Side-chain replacements in a minibinder designed against MtrR

The target is the bacterial HTH-type transcriptional regulator MtrR.

Target sequence: MGRPRASAEIRRQQILAAAKRCFRRKGYAPTTMDEIAAEYGLSKGSIYWYYPSKKAVLTDLFQVWVEETLNRVITDIGDIPSARDKLIAMGEFFARSLHEDIELYMSTGT

Starting binder sequence: SNKEKIMKAFKRIVYYALYIMFYYKLLRIVKAEMEEEDEDEEEEEEEEEAKKILKELAKKLKEAIEEFLELAR

The two are predicted to dock like this:
Amino acid sequence: MGRPRASAEIRRQQILAAAKRCFRRKGYAPTTMDEIAAEYGLSKGSIYWYYPSKKAVLTDLFQVWVEETLNRVITDIGDIPSARDKLIAMGEFFARSLHEDIELYMSTGT
Amino acid sequence: SNKEKIMKAFKRIVYYALYIMFYYKLLRIVKAEMEEEDEDEEEEEEEEEAKKILKELAKKLKEAIEEFLELAR
Repeated sequence: MGRPRASAEIRRQQILAAAKRCFRRKGYAPTTMDEIAAEYGLSKGSIYWYYPSKKAVLTDLFQVWVEETLNRVITDIGDIPSARDKLIAMGEFFARSLHEDIELYMSTGT
Repeated sequence: SNKEKIMKAFKRIVYYALYIMFYYKLLRIVKAEMEEEDEDEEEEEEEEEAKKILKELAKKLKEAIEEFLELAR
């Protein structure tokens, strides 16, 4: 009846995907841990084995977003030779990315 | 090599900038919740912790930018 320990990482990734869908649909504040569990297909109590709170889920979602965004920035602007031009390109990249990505996860509902 | 040090410093700039934006957004969420309901100690503690983390990140970002510009000169 036991599952491989490698599946815990896959489960975390799937929980994060479910949480992202919930947050996009109704925002962070009104979403509950029970709703995230239901979205993924976990029993109500099982989600707490992976995350102690909704804040912990959001924090891990954001850590994944940081890593993905860092990789995109390095891919897109890391080879620009000028230090000044790297910083300018970084500012332009962040202006575009923040409006598209972060607002989806961290809506205040206002 | 110097090129590796420059890239490492640039990555630190990006990293700290991303986390500043995260904690700034988190602070706005906590502040909005306080305005809609009565404040409590848990929400006040979260706000103070986020402000403390933001101050430390701003210091680290400044240091990373200074290092990057010095290396890239």

All structures and binding effects described here are computed predictions rather than measurements.

The first mutant puts tryptophan in place of Ala17 in the binder's first helix and is predicted to be tolerated. Both residues rest against the target's Phe94, so the larger side chain appears to fit without finding new partners. The starting design remains the parent sequence, against which each mutant is compared.

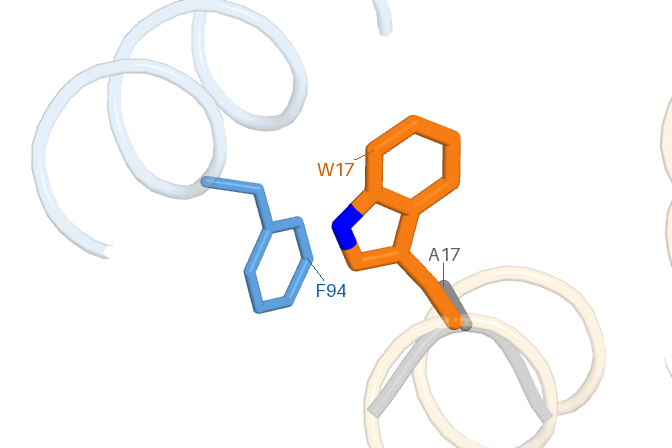
Tryptophan in place of Ala17 beside Phe94, with the old side chain gray, the new one orange and target residues blue. Here and below, any dashes link polar atoms that lie close in one sampled model; a bond that most other predictions lack is treated as absent in the text.

Asparagine in place of Tyr15, aspartate in place of Ala17 and arginine in place of Lys25 are together expected to hurt. No reliable binding arrangement emerges. In the parent sequence, Tyr15 and Ala17 meet the target's nonpolar Val66 and Phe94, while Lys25 forms a salt bridge with its Glu103. Arginine keeps the charge, so the polar substitutes facing nonpolar surface are likelier culprits, though neither is tested alone.

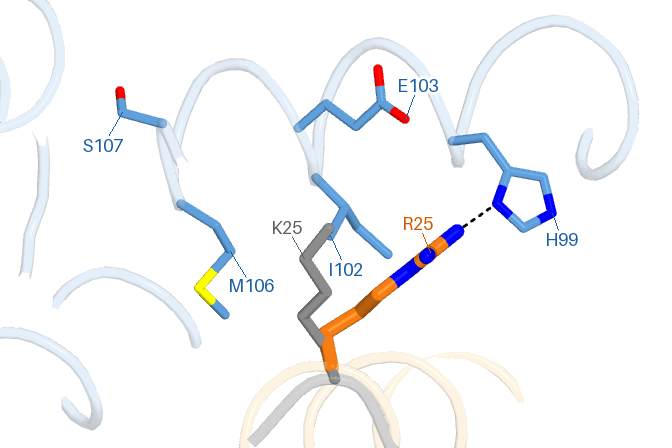
Arginine in place of Lys25, with target His99, Ile102, Glu103, Met106 and Ser107.

A mutant with methionine in place of Phe10, leucine in place of Tyr19 and arginine in place of Glu33 is predicted to destabilize the complex, and cannot be positioned with confidence. Phe10 had covered the target's Val73, Ile74, Ile77, Lys86 and Met90, Tyr19 had met Val66, and Glu33 had grazed Ala29. Flexible methionine may fill the broad patch less well than a ring, but the three effects cannot be separated.

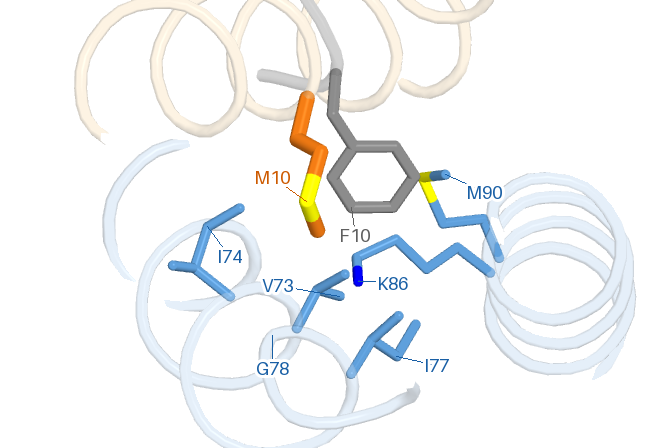
Methionine in place of Phe10, with target Val73, Ile74, Ile77, Gly78, Lys86 and Met90.

Aspartate in place of Glu46, in the binder's second helix, is predicted to be neutral. The shorter acid preserves the salt bridge to the target's Lys55, and the parent sequence stands.

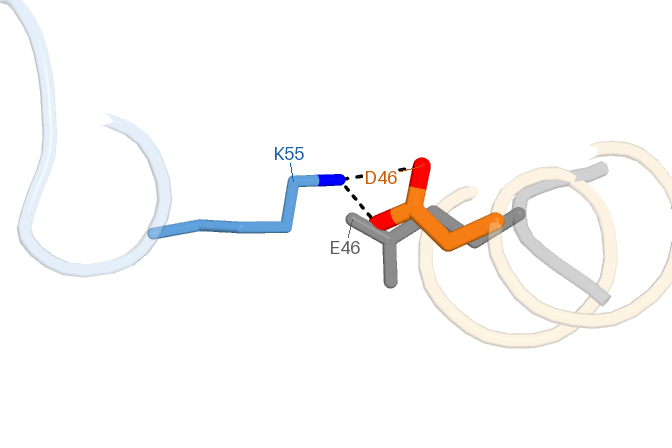
Aspartate in place of Glu46, with target Lys55.

Combining tyrosine in place of Phe10, lysine in place of Leu18 and arginine in place of Lys25 is predicted to be damaging. The binding geometry becomes uncertain. Leu18 had nestled among the target's Trp65, Val66, Thr69 and Phe94, where burying a charge would probably be costly, although the other replacements may contribute.

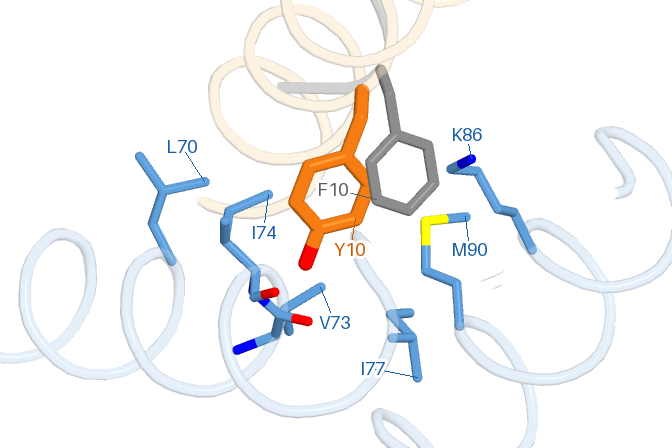
Tyrosine in place of Phe10, overlaid on the parent's bound arrangement, with target Leu70, Val73, Ile74, Ile77, Lys86 and Met90.

Arginine in place of Lys11, threonine in place of Val30 and glycine in place of Glu39 are jointly predicted to be advantageous. Arg11 keeps lysine's contact with the target's Ile74 and also reaches Leu70, perhaps through its greater length. Thr30 brushes the target's Lys55, which the binder's Leu26 now meets too, while loop position 39 stays clear of the target. No single replacement can be credited, and all three enter the parent sequence.

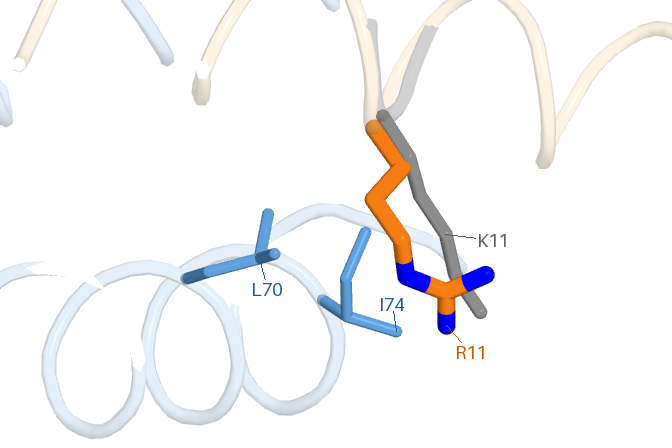
Arginine in place of Lys11, with target Leu70 and Ile74.

Isoleucine in place of Leu18 is expected to hurt. It retains the target's Trp65, Val66, Thr69 and Phe94 but exchanges Leu98 for Leu70, and the binder's Phe22 and Leu26 each lose a contact. Despite gains elsewhere, this suggests that the site is sensitive to shape, since isoleucine differs from leucine only in branching closer to the backbone.

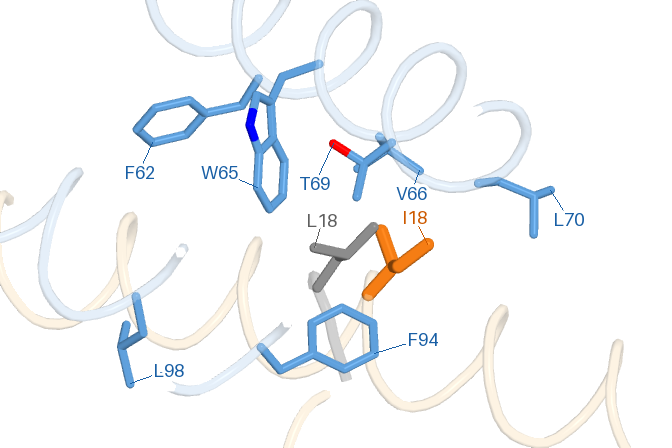
Isoleucine in place of Leu18, with target residues including Trp65, Val66, Leu70, Phe94 and Leu98.

With tryptophan in place of Phe10, the replacement is predicted to be tolerated. The larger ring keeps the target's Ile77, Lys86 and Met90, trades Val73 for Gly78 and hydrogen-bonds to the backbone of Ile74. The binder shifts, however, and its Met7 and Arg11 lose contacts, which may cancel the gains. Phenylalanine is retained.

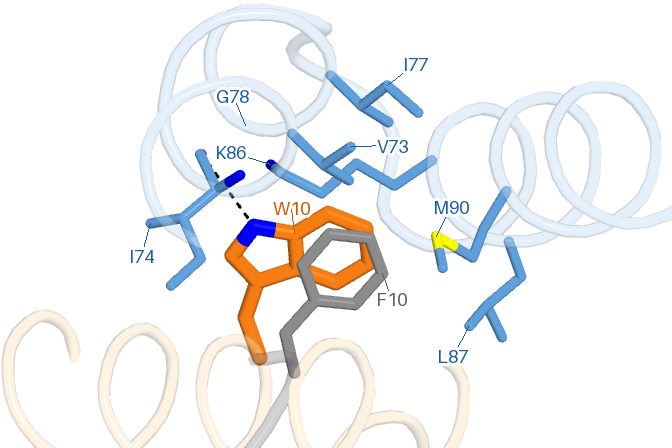
Tryptophan in place of Phe10, with target residues including Ile74, Ile77, Gly78, Lys86 and Met90.

Lysine in place of Glu46 is predicted to be neutral and is not adopted. Reversing the charge removes the salt bridge to the target's Lys55, while the binder's Leu26 and Ile29 gain contact with target Leu58. As neither acid outperforms lysine, the bridge appears dispensable.

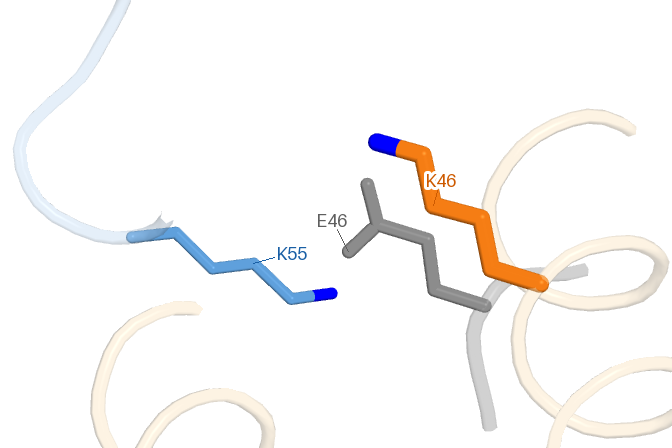
Lysine in place of Glu46, with target Lys55.

Proline in place of Phe22, alanine in place of Leu26 and tyrosine in place of Leu69 are together predicted to destabilize the complex severely. No dependable model of binding results. Phe22 had lain against the target's Leu58, Thr59, Phe62 and Met106, Leu26 against Lys55, and Leu69 lightly against Leu87. Proline lacks the backbone hydrogen a helix needs and could distort the main binding helix, though its effect is not isolated.

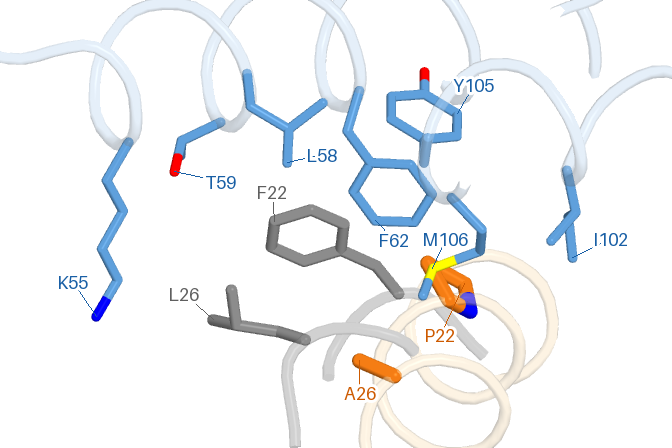
Proline and alanine in place of Phe22 and Leu26, with target residues including Lys55, Leu58, Thr59, Phe62 and Met106.

Phenylalanine in place of Leu18 is predicted to be damaging. The ring still meets the target's Trp65, Val66, Thr69 and Phe94 but, like isoleucine, loses Leu98. Nonpolar character alone seems insufficient here, and leucine's shape probably fits better.

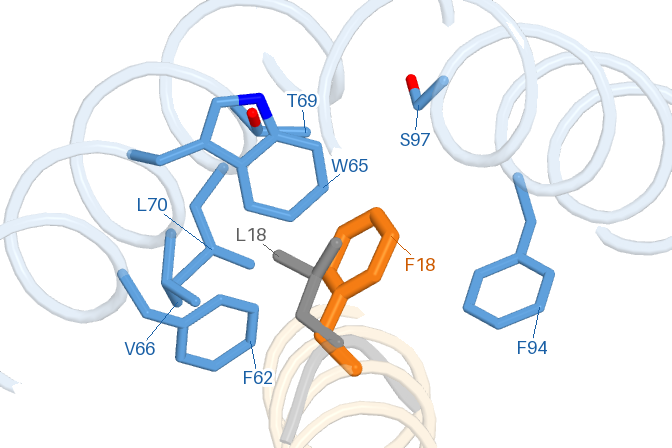
Phenylalanine in place of Leu18, with target residues including Trp65, Val66, Thr69 and Phe94.

Lysine in place of Phe22 is predicted to stabilize the complex greatly. It gives up the target's Leu58, Thr59 and Met106, keeps Phe62, lies along Val66 and hydrogen-bonds to Gln63. A hydrocarbon stem with a polar tip plausibly suits this mixed surface. The binder also settles differently: its Leu18 reaches target Phe93, its Met21 reaches Trp65 and its Tyr19 bonds to Gln63, while its Phe10 and Ile13 leave Met90. The benefit may therefore owe much to repositioning. This mutant becomes the parent sequence.

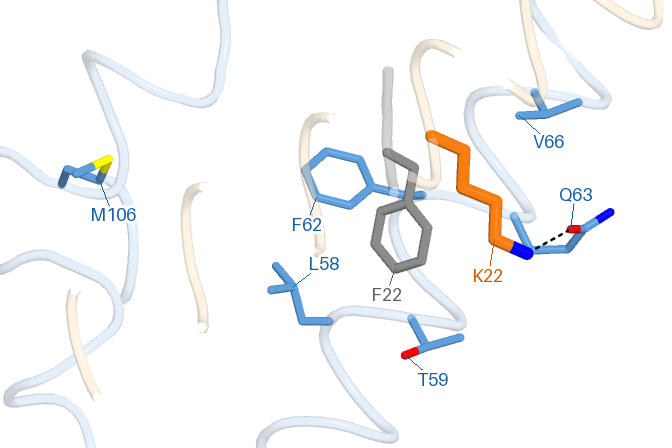
Lysine in place of Phe22, with target Leu58, Thr59, Phe62, Gln63, Val66 and Met106.

Arginine in place of Asn2, leucine in place of Lys25 and lysine in place of Glu49 are collectively expected to hurt. Only position 25 touches the target. Leucine keeps Phe62, Leu98 and Ile102 there but cannot reproduce the hydrogen bond that Lys25 now makes to the backbone of target Ser97. The binder's Leu18 and Met21 also lose target Phe93. The missing bond is a plausible but unproven cause.

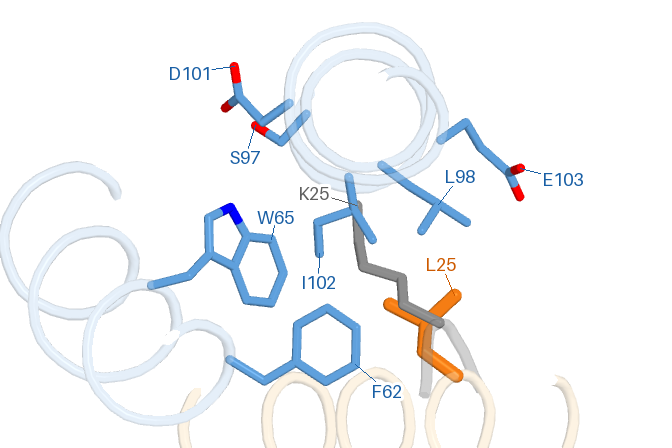
Leucine in place of Lys25, with target residues including Phe62, Ser97, Leu98 and Ile102.

Glutamine in place of Phe68, in the second helix, is predicted to be highly damaging. The ring had sat against the target's Ala83, Lys86 and Leu87, whereas glutamine only skims Ala83 and Lys86. Contacts from the first helix to target Phe93 and His99 also disappear, suggesting that this nonpolar anchor helps hold the whole binder in register.

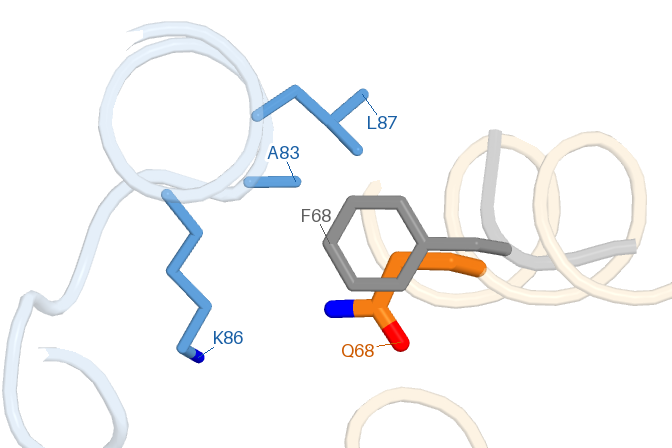
Glutamine in place of Phe68, with target Ala83, Lys86 and Leu87.

A mutant carrying threonine in place of Ala17, leucine in place of Lys25 and asparagine in place of Asp40 is predicted to destabilize the complex. Thr17 still meets the target's Phe94, and loop position 40 makes no lasting contact. Leu25 trades target Leu98 for Met106 and again lacks the bond to Ser97, while Phe93 is again lost. The recurrence implicates Lys25, although other replacements accompany leucine both times.

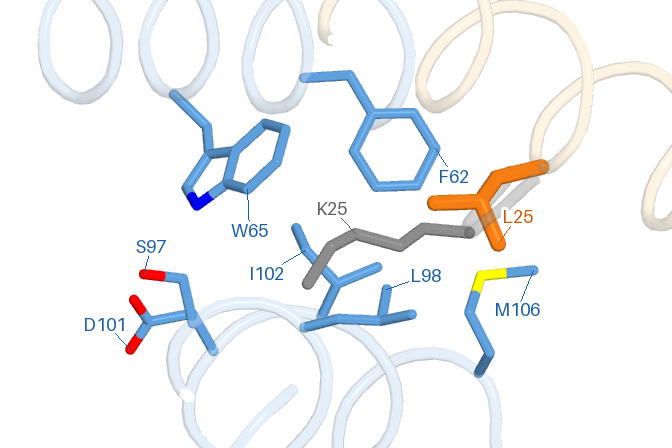
Leucine in place of Lys25, with target residues including Phe62, Ser97, Leu98, Ile102 and Met106.

Glutamate in place of Leu18, isoleucine in place of Glu46 and leucine in place of Phe68 are together expected to hurt badly. The binder finds no convincing placement. Position 46 has already accepted the loss of its salt bridge, so suspicion falls on the charge introduced among the target's Trp65, Val66, Leu70 and Phe93, and on the smaller side chain facing its Leu87.

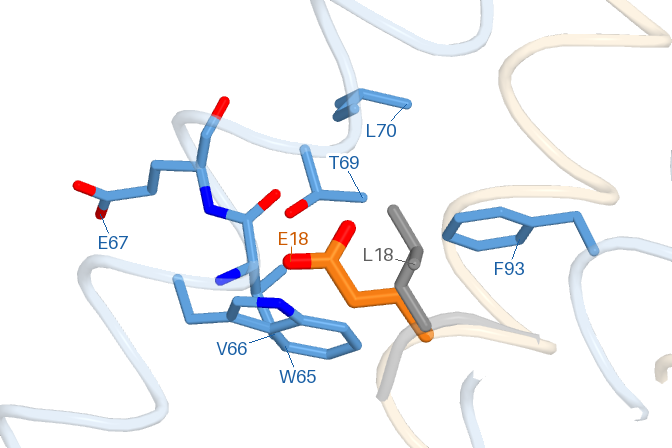
Glutamate in place of Leu18, overlaid on the parent's bound arrangement, with target Trp65, Val66, Glu67, Thr69, Leu70 and Phe93.

Leucine in place of Tyr19 is predicted to be tolerated, and tyrosine is kept. Leucine holds on to the target's Val66 but forfeits the hydrogen bond to Gln63. That bond seems inessential, or is offset as the binder's Phe10 and Ile13 regain target Met90.

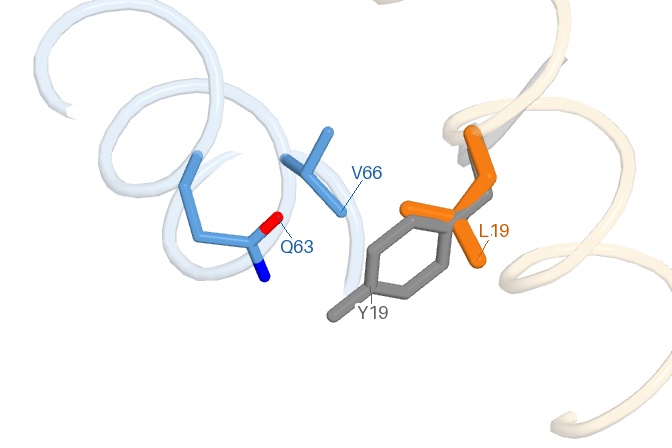
Leucine in place of Tyr19, with target Gln63 and Val66.

The best design overall carries Arg11, Lys22, Thr30 and Gly39, and is predicted to bind far better than the starting design, with a confidently modelled interface.

Final binder sequence: SNKEKIMKAFRRIVYYALYIMKYYKLLRITKAEMEEEDGDEEEEEEEEEAKKILKELAKKLKEAIEEFLELAR

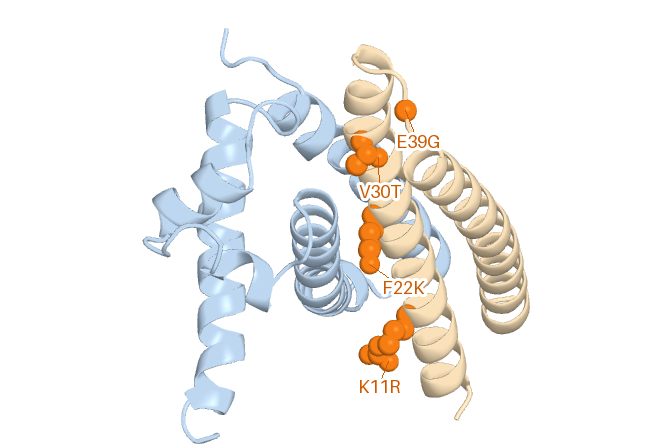
The final complex, with the target pale blue, the binder pale orange and side chains that differ from the start as orange spheres.

Against MtrR, the predictions favor a long binder helix with well-fitted nonpolar side chains, supported by an anchor from the second helix. Binder position 18 prefers leucine against the target's Trp65, Val66 and Leu70. Position 68 favors phenylalanine over Ala83, Lys86 and Leu87, and position 10 accepts phenylalanine or tryptophan near Ile77. Where nonpolar surface adjoins a hydrogen-bond acceptor, lysine is favored, clearly at position 22 beside target Gln63 and more tentatively at position 25 beside Ser97. Arg11, Thr30 and Gly39 are supported only as a group, while positions 17, 19 and 46 allow some latitude. The predictions argue against reshaping Leu18 or putting glutamine at position 68 and, on evidence from combined replacements only, against charges at positions 17 and 18 or proline within the binding helix.